The target is Rotatin from Astrocoeniina, possibly a single domain of it: MDDGINANGKRGKILSPAANCSFAVQPFIKKLGHEVEEIRVRALKNILFKLDHKLVCAVDLVHEKQLLINLLKWFNFSNPPLKSEVLRLLQILSKVGSFI

The starting binder is a nanobody, numbered sequentially along its chain: QVQLVESGGGLVQAGGSLRLSCGASGTIFRFDIMGWYRQASGKQRELVASIDSDGDTNYADSVKGRFTISRDNAKNTVYLQMNSLKPEDTAVYYCKAIREYGDSYSVYWGQGTQVTVSS

A model of the two together, with the target as the first chain:
Amino acid sequence: MDDGINANGKRGKILSPAANCSFAVQPFIKKLGHEVEEIRVRALKNILFKLDHKLVCAVDLVHEKQLLINLLKWFNFSNPPLKSEVLRLLQILSKVGSFI
Amino acid sequence: QVQLVESGGGLVQAGGSLRLSCGASGTIFRFDIMGWYRQASGKQRELVASIDSDGDTNYADSVKGRFTISRDNAKNTVYLQMNSLKPEDTAVYYCKAIREYGDSYSVYWGQGTQVTVSS
């Protein structure tokens, strides 16, 4: 397990990237499971944009259970869009995790 | 009483172009996401393209490079420019709009417009 980097309410640290990273993406992680397809798509693209521009850290995301759950649920929807982007996100996460 | 009204559908030869429009009536609030779905006979409705209020777009793989979605936020209107049309693009095209407020949302659908592409 990585460090559970969520800051103690974010107050104590100057700008802990790990704590800020995890907290900053939590709304998007939840929206990956949203019932409205366009909201799921927007959440996915936001997470990928932040990872691509190093605004969030993949090591802080790799152990978020809800992220994995919602990415797996993506393939359970009928005719889901952006399958290659979901696979790309899983690939990014797999590079920093030990496949735990 | 929000109503989405599609226009621009019709019959076109393969290789041709059509431009779909979808405007809202009944209420003047801005939608957060607008887009187009299509449903061919006997198939499930599928996302064709969507665009959010920041202008971020998404396209189905089958239409990338041929279709362009755009919106006019002031008019609360979304457009779909369809170029290089193929017979497999034949479907009823539905406008969809989403309004978000807090943790809530509303989904609106148009009644659909037929697009038929003949070979």
């Amino acid at each position: 397990m990585d460090d559970g980097i969520n800051a103690n309410g974010k107050r104590g640290k100057i700008l802990s990237p790990a704590a800020n990273c995890s907290f900053a993406v939590q709304p998007f992680i939840k929206k990956l499971g949203h019932e409205v397809e366009e909201i799921r798509v927007r959440a996915l693209k936001n997470i990928l944009f932040k990872l691509d521009h190093k605004l969030v850290c993949a090591v802080d995301l790799v152990h978020e259970k809800q992220l994995l759950i919602n990415l797996l649920k993506w393939f359970n929807f009928s005719n889901p869009p952006l399958k290659s982007e979901v696979l790309r996100l899983l690939q990014i996460l797999s590079k920093v995790g030990s496949f735990i | 009483q929000v109503q989405l009204v599609e226009s621009g559908g019709g019959l076109v030869q393969a290789g041709g172009s059509l431009r779909l429009s979808c405007g809202a009536s009944g209420t003047i609030f801005r939608f957060d996401i607008m887009g187009w779905y299509r449903q061919a006979s006997g198939k499930q409705r599928e996302l064709v393209a969507s665009i959010d209020s920041d202008g971020d777009t998404n396209y189905a793989d089958s239409v990338k490079g041929r279709f362009t979605i755009s919106r006019d936020n002031a008019k609360n209107t979304v457009y779909l420019q369809m170029n290089s049309l193929k017979p497999e693009d034949t479907a009823v095209y539905y406008c969809k709009a989403i309004r978000e407020y807090g943790d809530s949302y509303s989904v609106y659908w148009g009644q659909g417009t037929q697009v038929t592409v003949s070979s």

No binder here has been made or tested; all structures and binding effects are predictions.

Q: Does editing the binder's aspartate 52 to tryptophan and tyrosine 105 to lysine disrupt association?

A: Yes, predicted association is severely disrupted, and the starting design remains the incumbent. Asp52 in CDR2 only grazes the target's Arg42, but Tyr105 in CDR3 lies against target His34, Glu35 and Val36 and hydrogen-bonds to Glu35. The variant has no reliable pose, and either the added bulk or the lost ring could be responsible.

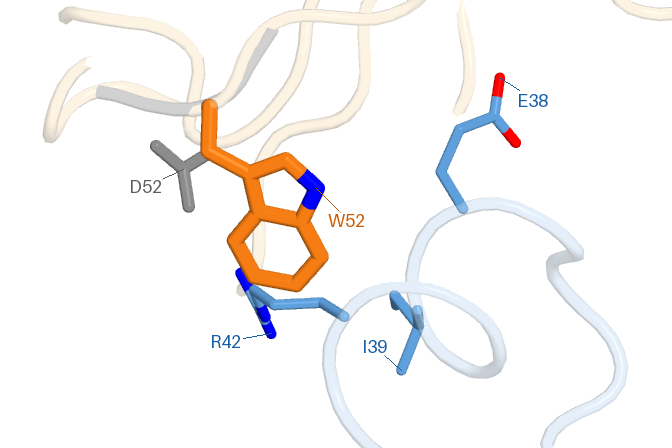
Aspartate 52 to tryptophan, overlaid on the incumbent's pose near Glu38, Ile39 and Arg42, with the old side chain gray, the new one orange and target residues blue. Here and below, any dashes link polar atoms that lie close in one sampled model; only those that persist from model to model count as bonds in the text.

Q: With aspartate 52 to asparagine and lysine 96 to glycine, is binding tighter or looser?

A: Far looser, by prediction. Lys96 in CDR3 rests against the target's Glu38 and forms a salt bridge with it. Glycine can do neither, which may explain why no convincing pose emerges, though the charge removed at binder position 52 could also matter.

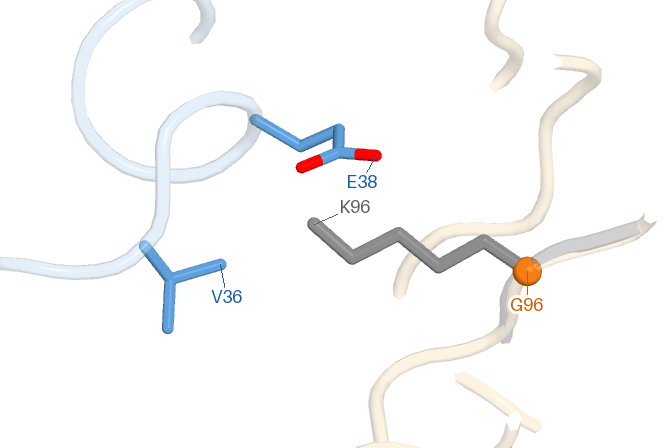
Lysine 96 to glycine, overlaid on the incumbent's pose near target Val36 and Glu38.

Q: Is glutamate 100 to leucine bad news for binding?

A: Yes, predicted binding suffers badly. Glu100 in CDR3 touches the target's Ile39 and pairs with its Arg42. Leucine might suit the isoleucine, but the variant finds no dependable pose, suggesting that the negative charge matters more here than hydrophobic contact.

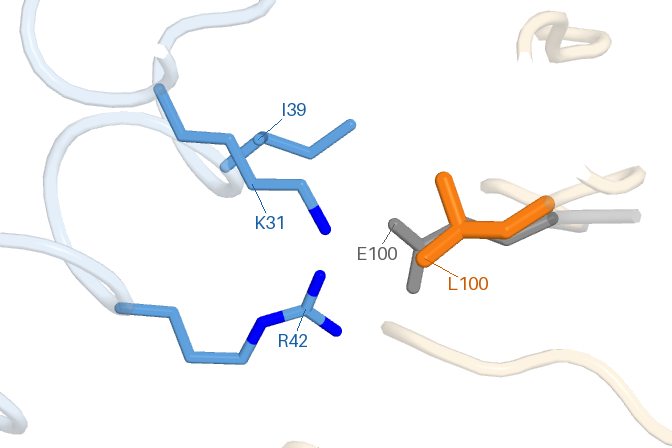
Glutamate 100 to leucine, overlaid on the incumbent's pose near target Lys31, Ile39 and Arg42.

Q: Do isoleucine 98 to valine and glutamate 100 to tyrosine disrupt association?

A: Yes, modelled association drops sharply. Ile98 in CDR3 sits against the target's Val36 and Glu38, and valine is one carbon smaller. Tyrosine cannot replace the salt bridge to target Arg42. The pose becomes uncertain, as with leucine at position 100, so the valine's share is unknown.

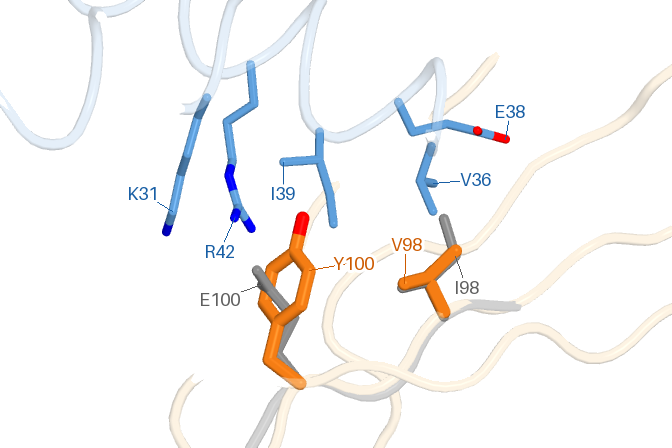
Isoleucine 98 to valine and glutamate 100 to tyrosine, overlaid on the incumbent's pose near target Val36, Glu38, Ile39 and Arg42.

Q: Does the tyrosine 105 to histidine variant bind more tightly or more loosely than the incumbent?

A: More loosely, the prediction says, and without a trustworthy pose. Histidine keeps an aromatic ring but is smaller and lacks the hydroxyl. It probably cannot both cover the target's His34 to Val36 loop and hydrogen-bond to Glu35 as tyrosine does.

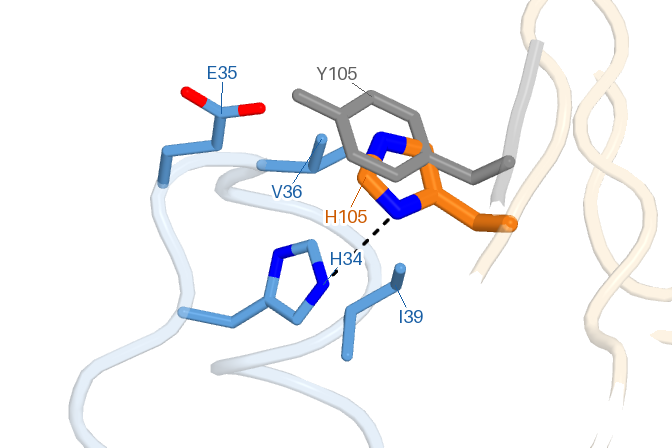
Tyrosine 105 to histidine, with target His34, Glu35, Val36 and Ile39.

Q: Is valine 107 to glutamine bad news?

A: No, good news: predicted binding rises, and this variant becomes the incumbent. Both side chains at this CDR3 position merely brush the target's Val36, so direct contact does not explain the gain.

Elsewhere, the binder's Ile33 gains contact with target Ile39 and Arg42, and its Leu47 trades target Pro81 for Glu38. The binder's Tyr37 loses a hydrogen bond to target Glu37, and its Ile98 leaves target Val36. The nanobody may be seated a little differently.

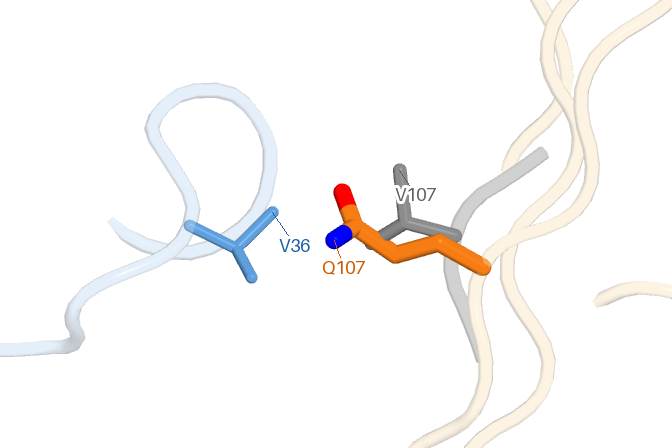
Valine 107 to glutamine, beside target Val36.

Q: Does aspartate 103 to glutamine disrupt association?

A: Yes, computed association weakens, so the edit is dropped. Asp103 in CDR3 just reaches the target's Lys30, while glutamine skims both Lys30 and Pro27. The loss comes even though binder Asp52 gains a salt bridge to target Arg42 and binder Tyr105 gains contact with target Ile39. Perhaps a negative charge near the lysine helps even without close pairing.

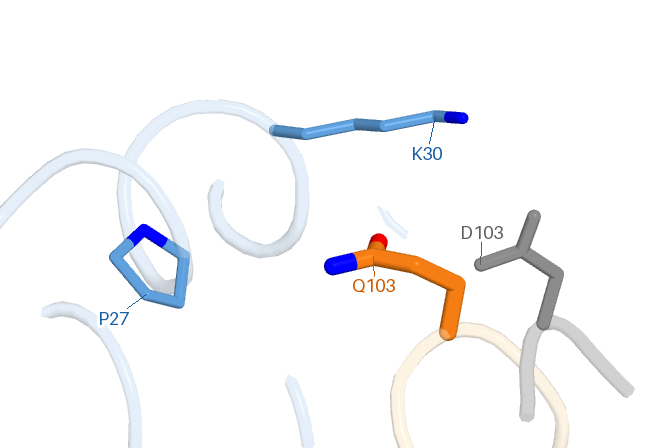
Aspartate 103 to glutamine, with target Pro27 and Lys30.

Q: Do asparagine 58 to tyrosine and lysine 96 to glutamate tighten or loosen binding?

A: They are predicted to loosen it greatly, leaving no credible pose. Asn58 in CDR2 leans on the target's Val41. Glutamate at position 96 swaps a salt bridge for a like charge facing target Glu38, so repulsion is a plausible cause, but the pair says little about the tyrosine alone.

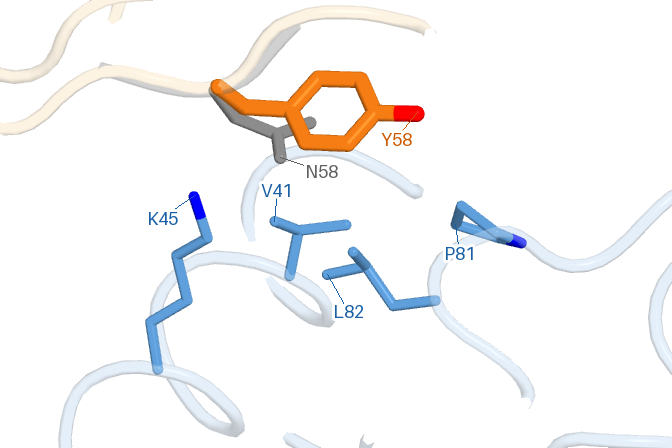
Asparagine 58 to tyrosine, overlaid on the incumbent's pose near target Val41, Lys45, Pro81 and Leu82.

Q: Is lysine 96 to arginine bad news for binding?

A: Yes, expected binding falls steeply. Arginine retains the charge that pairs with the target's Glu38, yet the model cannot place the variant with confidence. Charge alone appears insufficient, and the broad, flat end of arginine may not fit where lysine's small amino group does.

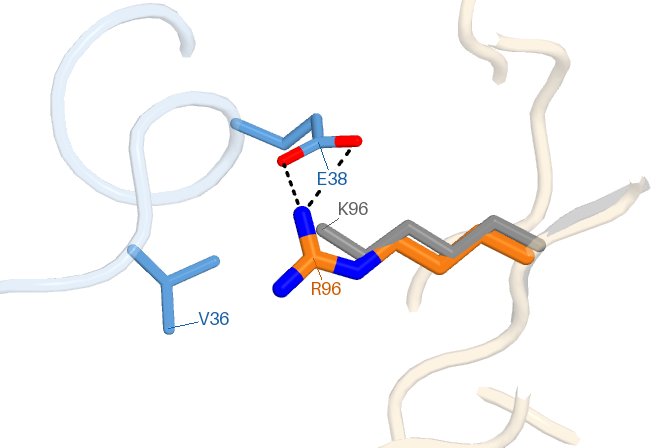
Lysine 96 to arginine, with target Val36 and Glu38.

Q: Do isoleucine 33 to glutamine and serine 50 to threonine disrupt association?

A: Yes, heavily, according to the prediction. Ile33 in CDR1 nestles against the target's Glu38, Ile39 and Arg42, while Ser50 in CDR2 hardly meets Glu38. A polar glutamine could spoil that packing, or threonine's extra methyl could crowd it. With no settled pose, the two cannot be told apart.

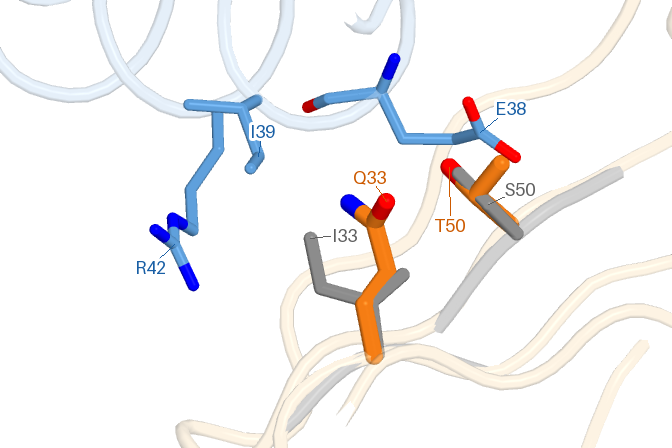
Isoleucine 33 to glutamine and serine 50 to threonine, overlaid on the incumbent's pose near target Glu38, Ile39 and Arg42.

Q: With aspartate 32 to leucine and isoleucine 98 to valine, is the hold tighter or looser?

A: Much looser in the model, with no clear pose. Asp32 in CDR1 sits at the edge of the target's Arg42, and Ile98 rests on target Glu38. The variant gives up both a negative charge near the arginine and some packing surface, and either might count.

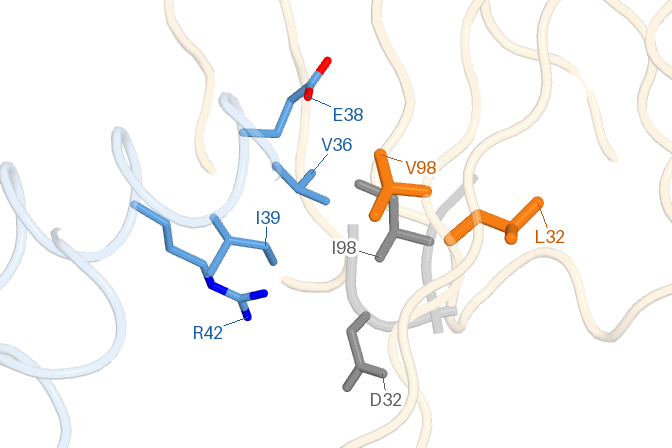
Aspartate 32 to leucine and isoleucine 98 to valine, with target Val36, Glu38, Ile39 and Arg42.

Q: Are glutamate 100 to valine and tyrosine 105 to lysine bad news?

A: Yes, predicted binding is far weaker and the pose is unresolved. In the incumbent, Glu100 forms salt bridges with both Lys31 and Arg42 of the target, which valine cannot do. Lysine could in principle pair with target Glu35, but it lacks the ring that covers that loop. Both positions have already proved sensitive alone.

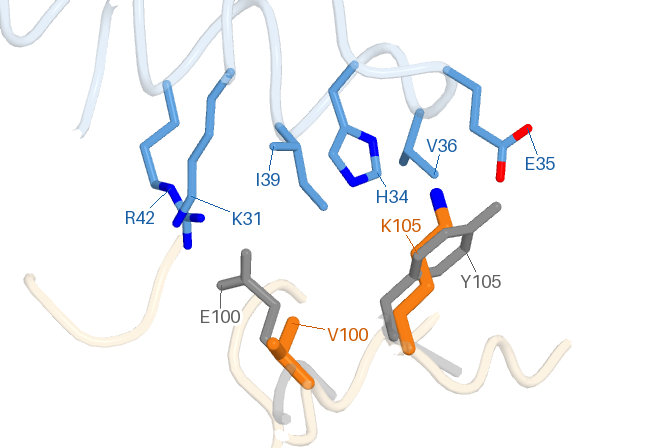
Glutamate 100 to valine and tyrosine 105 to lysine, overlaid on the incumbent's pose near target Lys31, His34, Glu35 and Arg42.

Q: Do lysine 96 to arginine and aspartate 103 to glycine disrupt association?

A: Yes, computed association deteriorates badly, with no firm pose. Arginine alone already does this at the position facing target Glu38. Removing the aspartate near target Lys30 and making CDR3 more flexible brings no rescue.

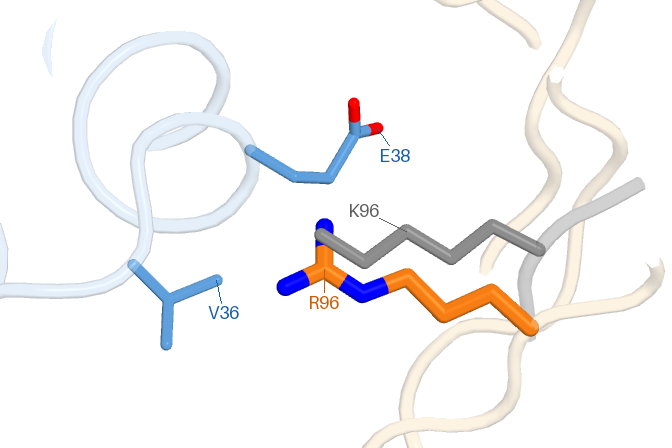
Lysine 96 to arginine, with target Val36 and Glu38.

Q: Does isoleucine 98 to arginine make binding tighter or looser?

A: Far looser, as predicted, and no pose is dependable. Ile98 lies against the target's Glu38, so a positive charge might seem attractive. But the binder's Lys96 already pairs with that glutamate, and this spot probably needs compact hydrophobic packing more than another long, charged side chain.

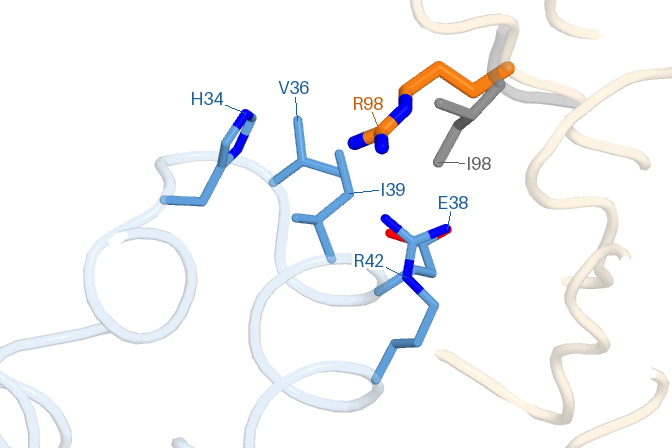
Isoleucine 98 to arginine, overlaid on the incumbent's pose near target Val36, Glu38, Ile39 and Arg42.

Q: Is lysine 96 to asparagine bad news?

A: Yes, modelled binding suffers, though less than with arginine. The short, neutral asparagine keeps no lasting contact with the target, and the pose shifts. The binder's Ser50 picks up hydrogen bonds to target Glu38 and Arg42, but its Tyr37 loses hold of Glu38 and its Ile33 leaves target Ile39. Lysine's reach, charge and slim shape together seem to anchor the arrangement.

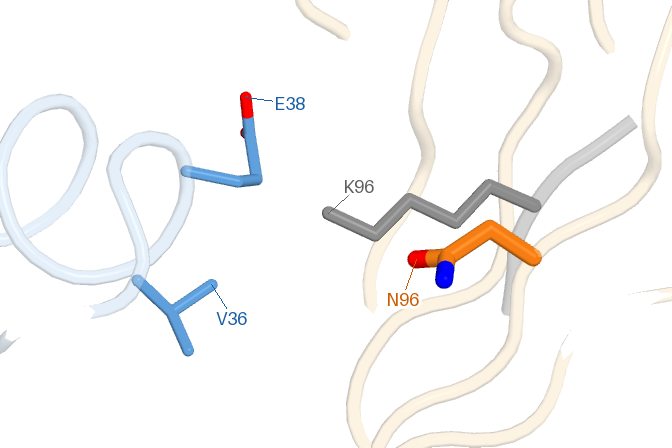
Lysine 96 to asparagine, with target Val36 and Glu38.

Q: Does glutamine 107 to tyrosine disrupt association?

A: Yes, predicted association is greatly reduced, and the pose is in doubt. Gln107 scarcely touches the target's Val36, so lost contacts cannot account for this. A bulky ring may crowd the interface or alter how CDR3 sits.

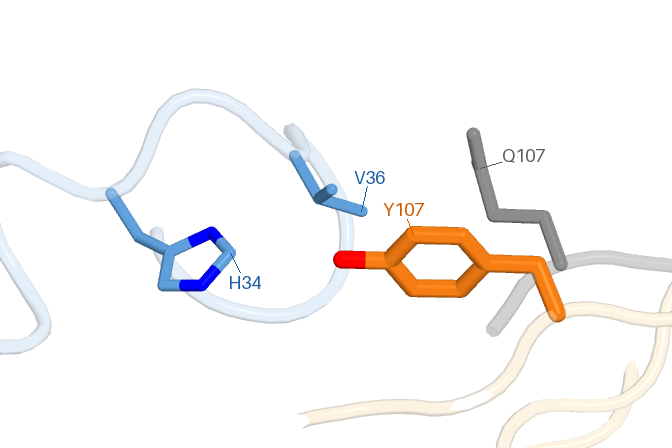
Glutamine 107 to tyrosine, with target His34 and Val36.

Q: With serine 50 to aspartate and glutamate 100 to histidine, is binding tighter or looser?

A: It is expected to be much looser, with no convincing pose. Aspartate puts a negative charge near the target's Glu38, while histidine removes the one pairing with target Lys31 and Arg42. Both edits plausibly work against the local charges.

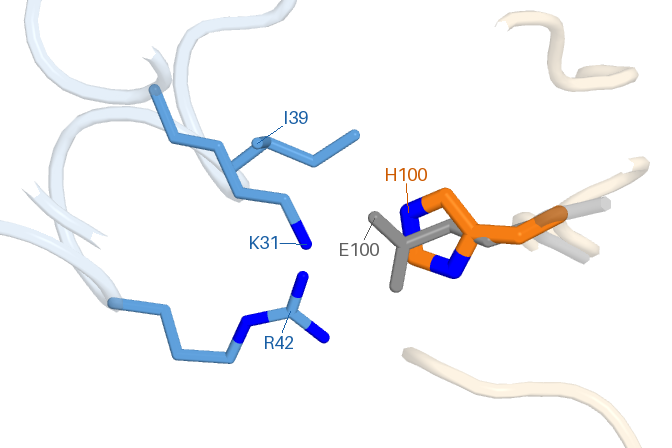
Glutamate 100 to histidine, overlaid on the incumbent's pose near target Lys31, Ile39 and Arg42.

Q: Are phenylalanine 29 to serine and asparagine 58 to tyrosine bad news?

A: No, predicted binding improves, and both edits join the incumbent. Position 29 in CDR1 has no persistent target contact before or after. Asn58 meets only the target's Val41, whereas Tyr58 spreads across Val41, Pro81 and Leu82, a hydrophobic patch suited to a ring. Contact with target Ile39 also passes from the binder's Glu100 to its Ile98.

The wider packing is a plausible source of the gain, although neither edit is tested alone. It also suggests that glutamate 96 was the trouble in the earlier variant carrying Tyr58.

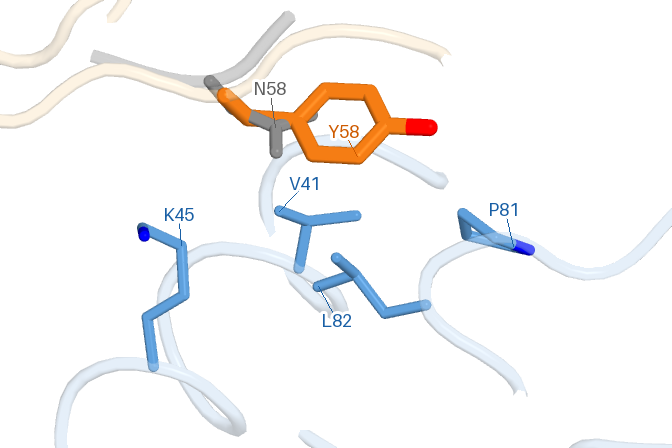
Asparagine 58 to tyrosine, with target Val41, Lys45, Pro81 and Leu82.

The best design carries phenylalanine 29 to serine, asparagine 58 to tyrosine and valine 107 to glutamine. It is predicted to bind far better than the start, with moderate confidence in the modelled interface.

Its sequence is: QVQLVESGGGLVQAGGSLRLSCGASGTISRFDIMGWYRQASGKQRELVASIDSDGDTYYADSVKGRFTISRDNAKNTVYLQMNSLKPEDTAVYYCKAIREYGDSYSQYWGQGTQVTVSS

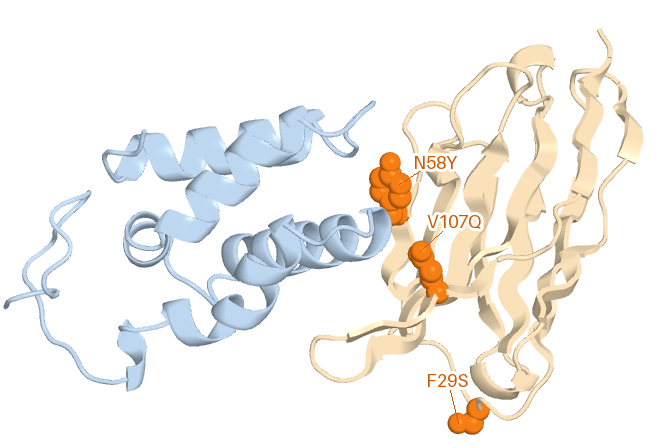
The final complex, with the target pale blue, the binder pale orange and side chains that differ from the start as orange spheres.

The predictions favor a binder built around the target's Glu38, with lysine at position 96 for the salt bridge, framework Tyr37 for a hydrogen bond, and Ile33, Leu47 and Ile98 packed around it. They favor a negative charge at binder position 100, facing target Lys31 and Arg42, and tyrosine at 105 along the target's His34 to Val36 loop. Tyrosine at 58, alongside serine at 29, appears to suit the target's Val41, Pro81 and Leu82, and glutamine fares best of the residues tried at 107. At the edges, binder Asp56 and Thr57 engage target Lys45, and binder Gln44 hydrogen-bonds to target Ser78, though none of these is tested by an edit.

The predictions argue against replacing the binder's Lys96, even with arginine, removing the negative charge at 100 or 103, shrinking the ring at 105, or putting arginine at 98 or tyrosine at 107.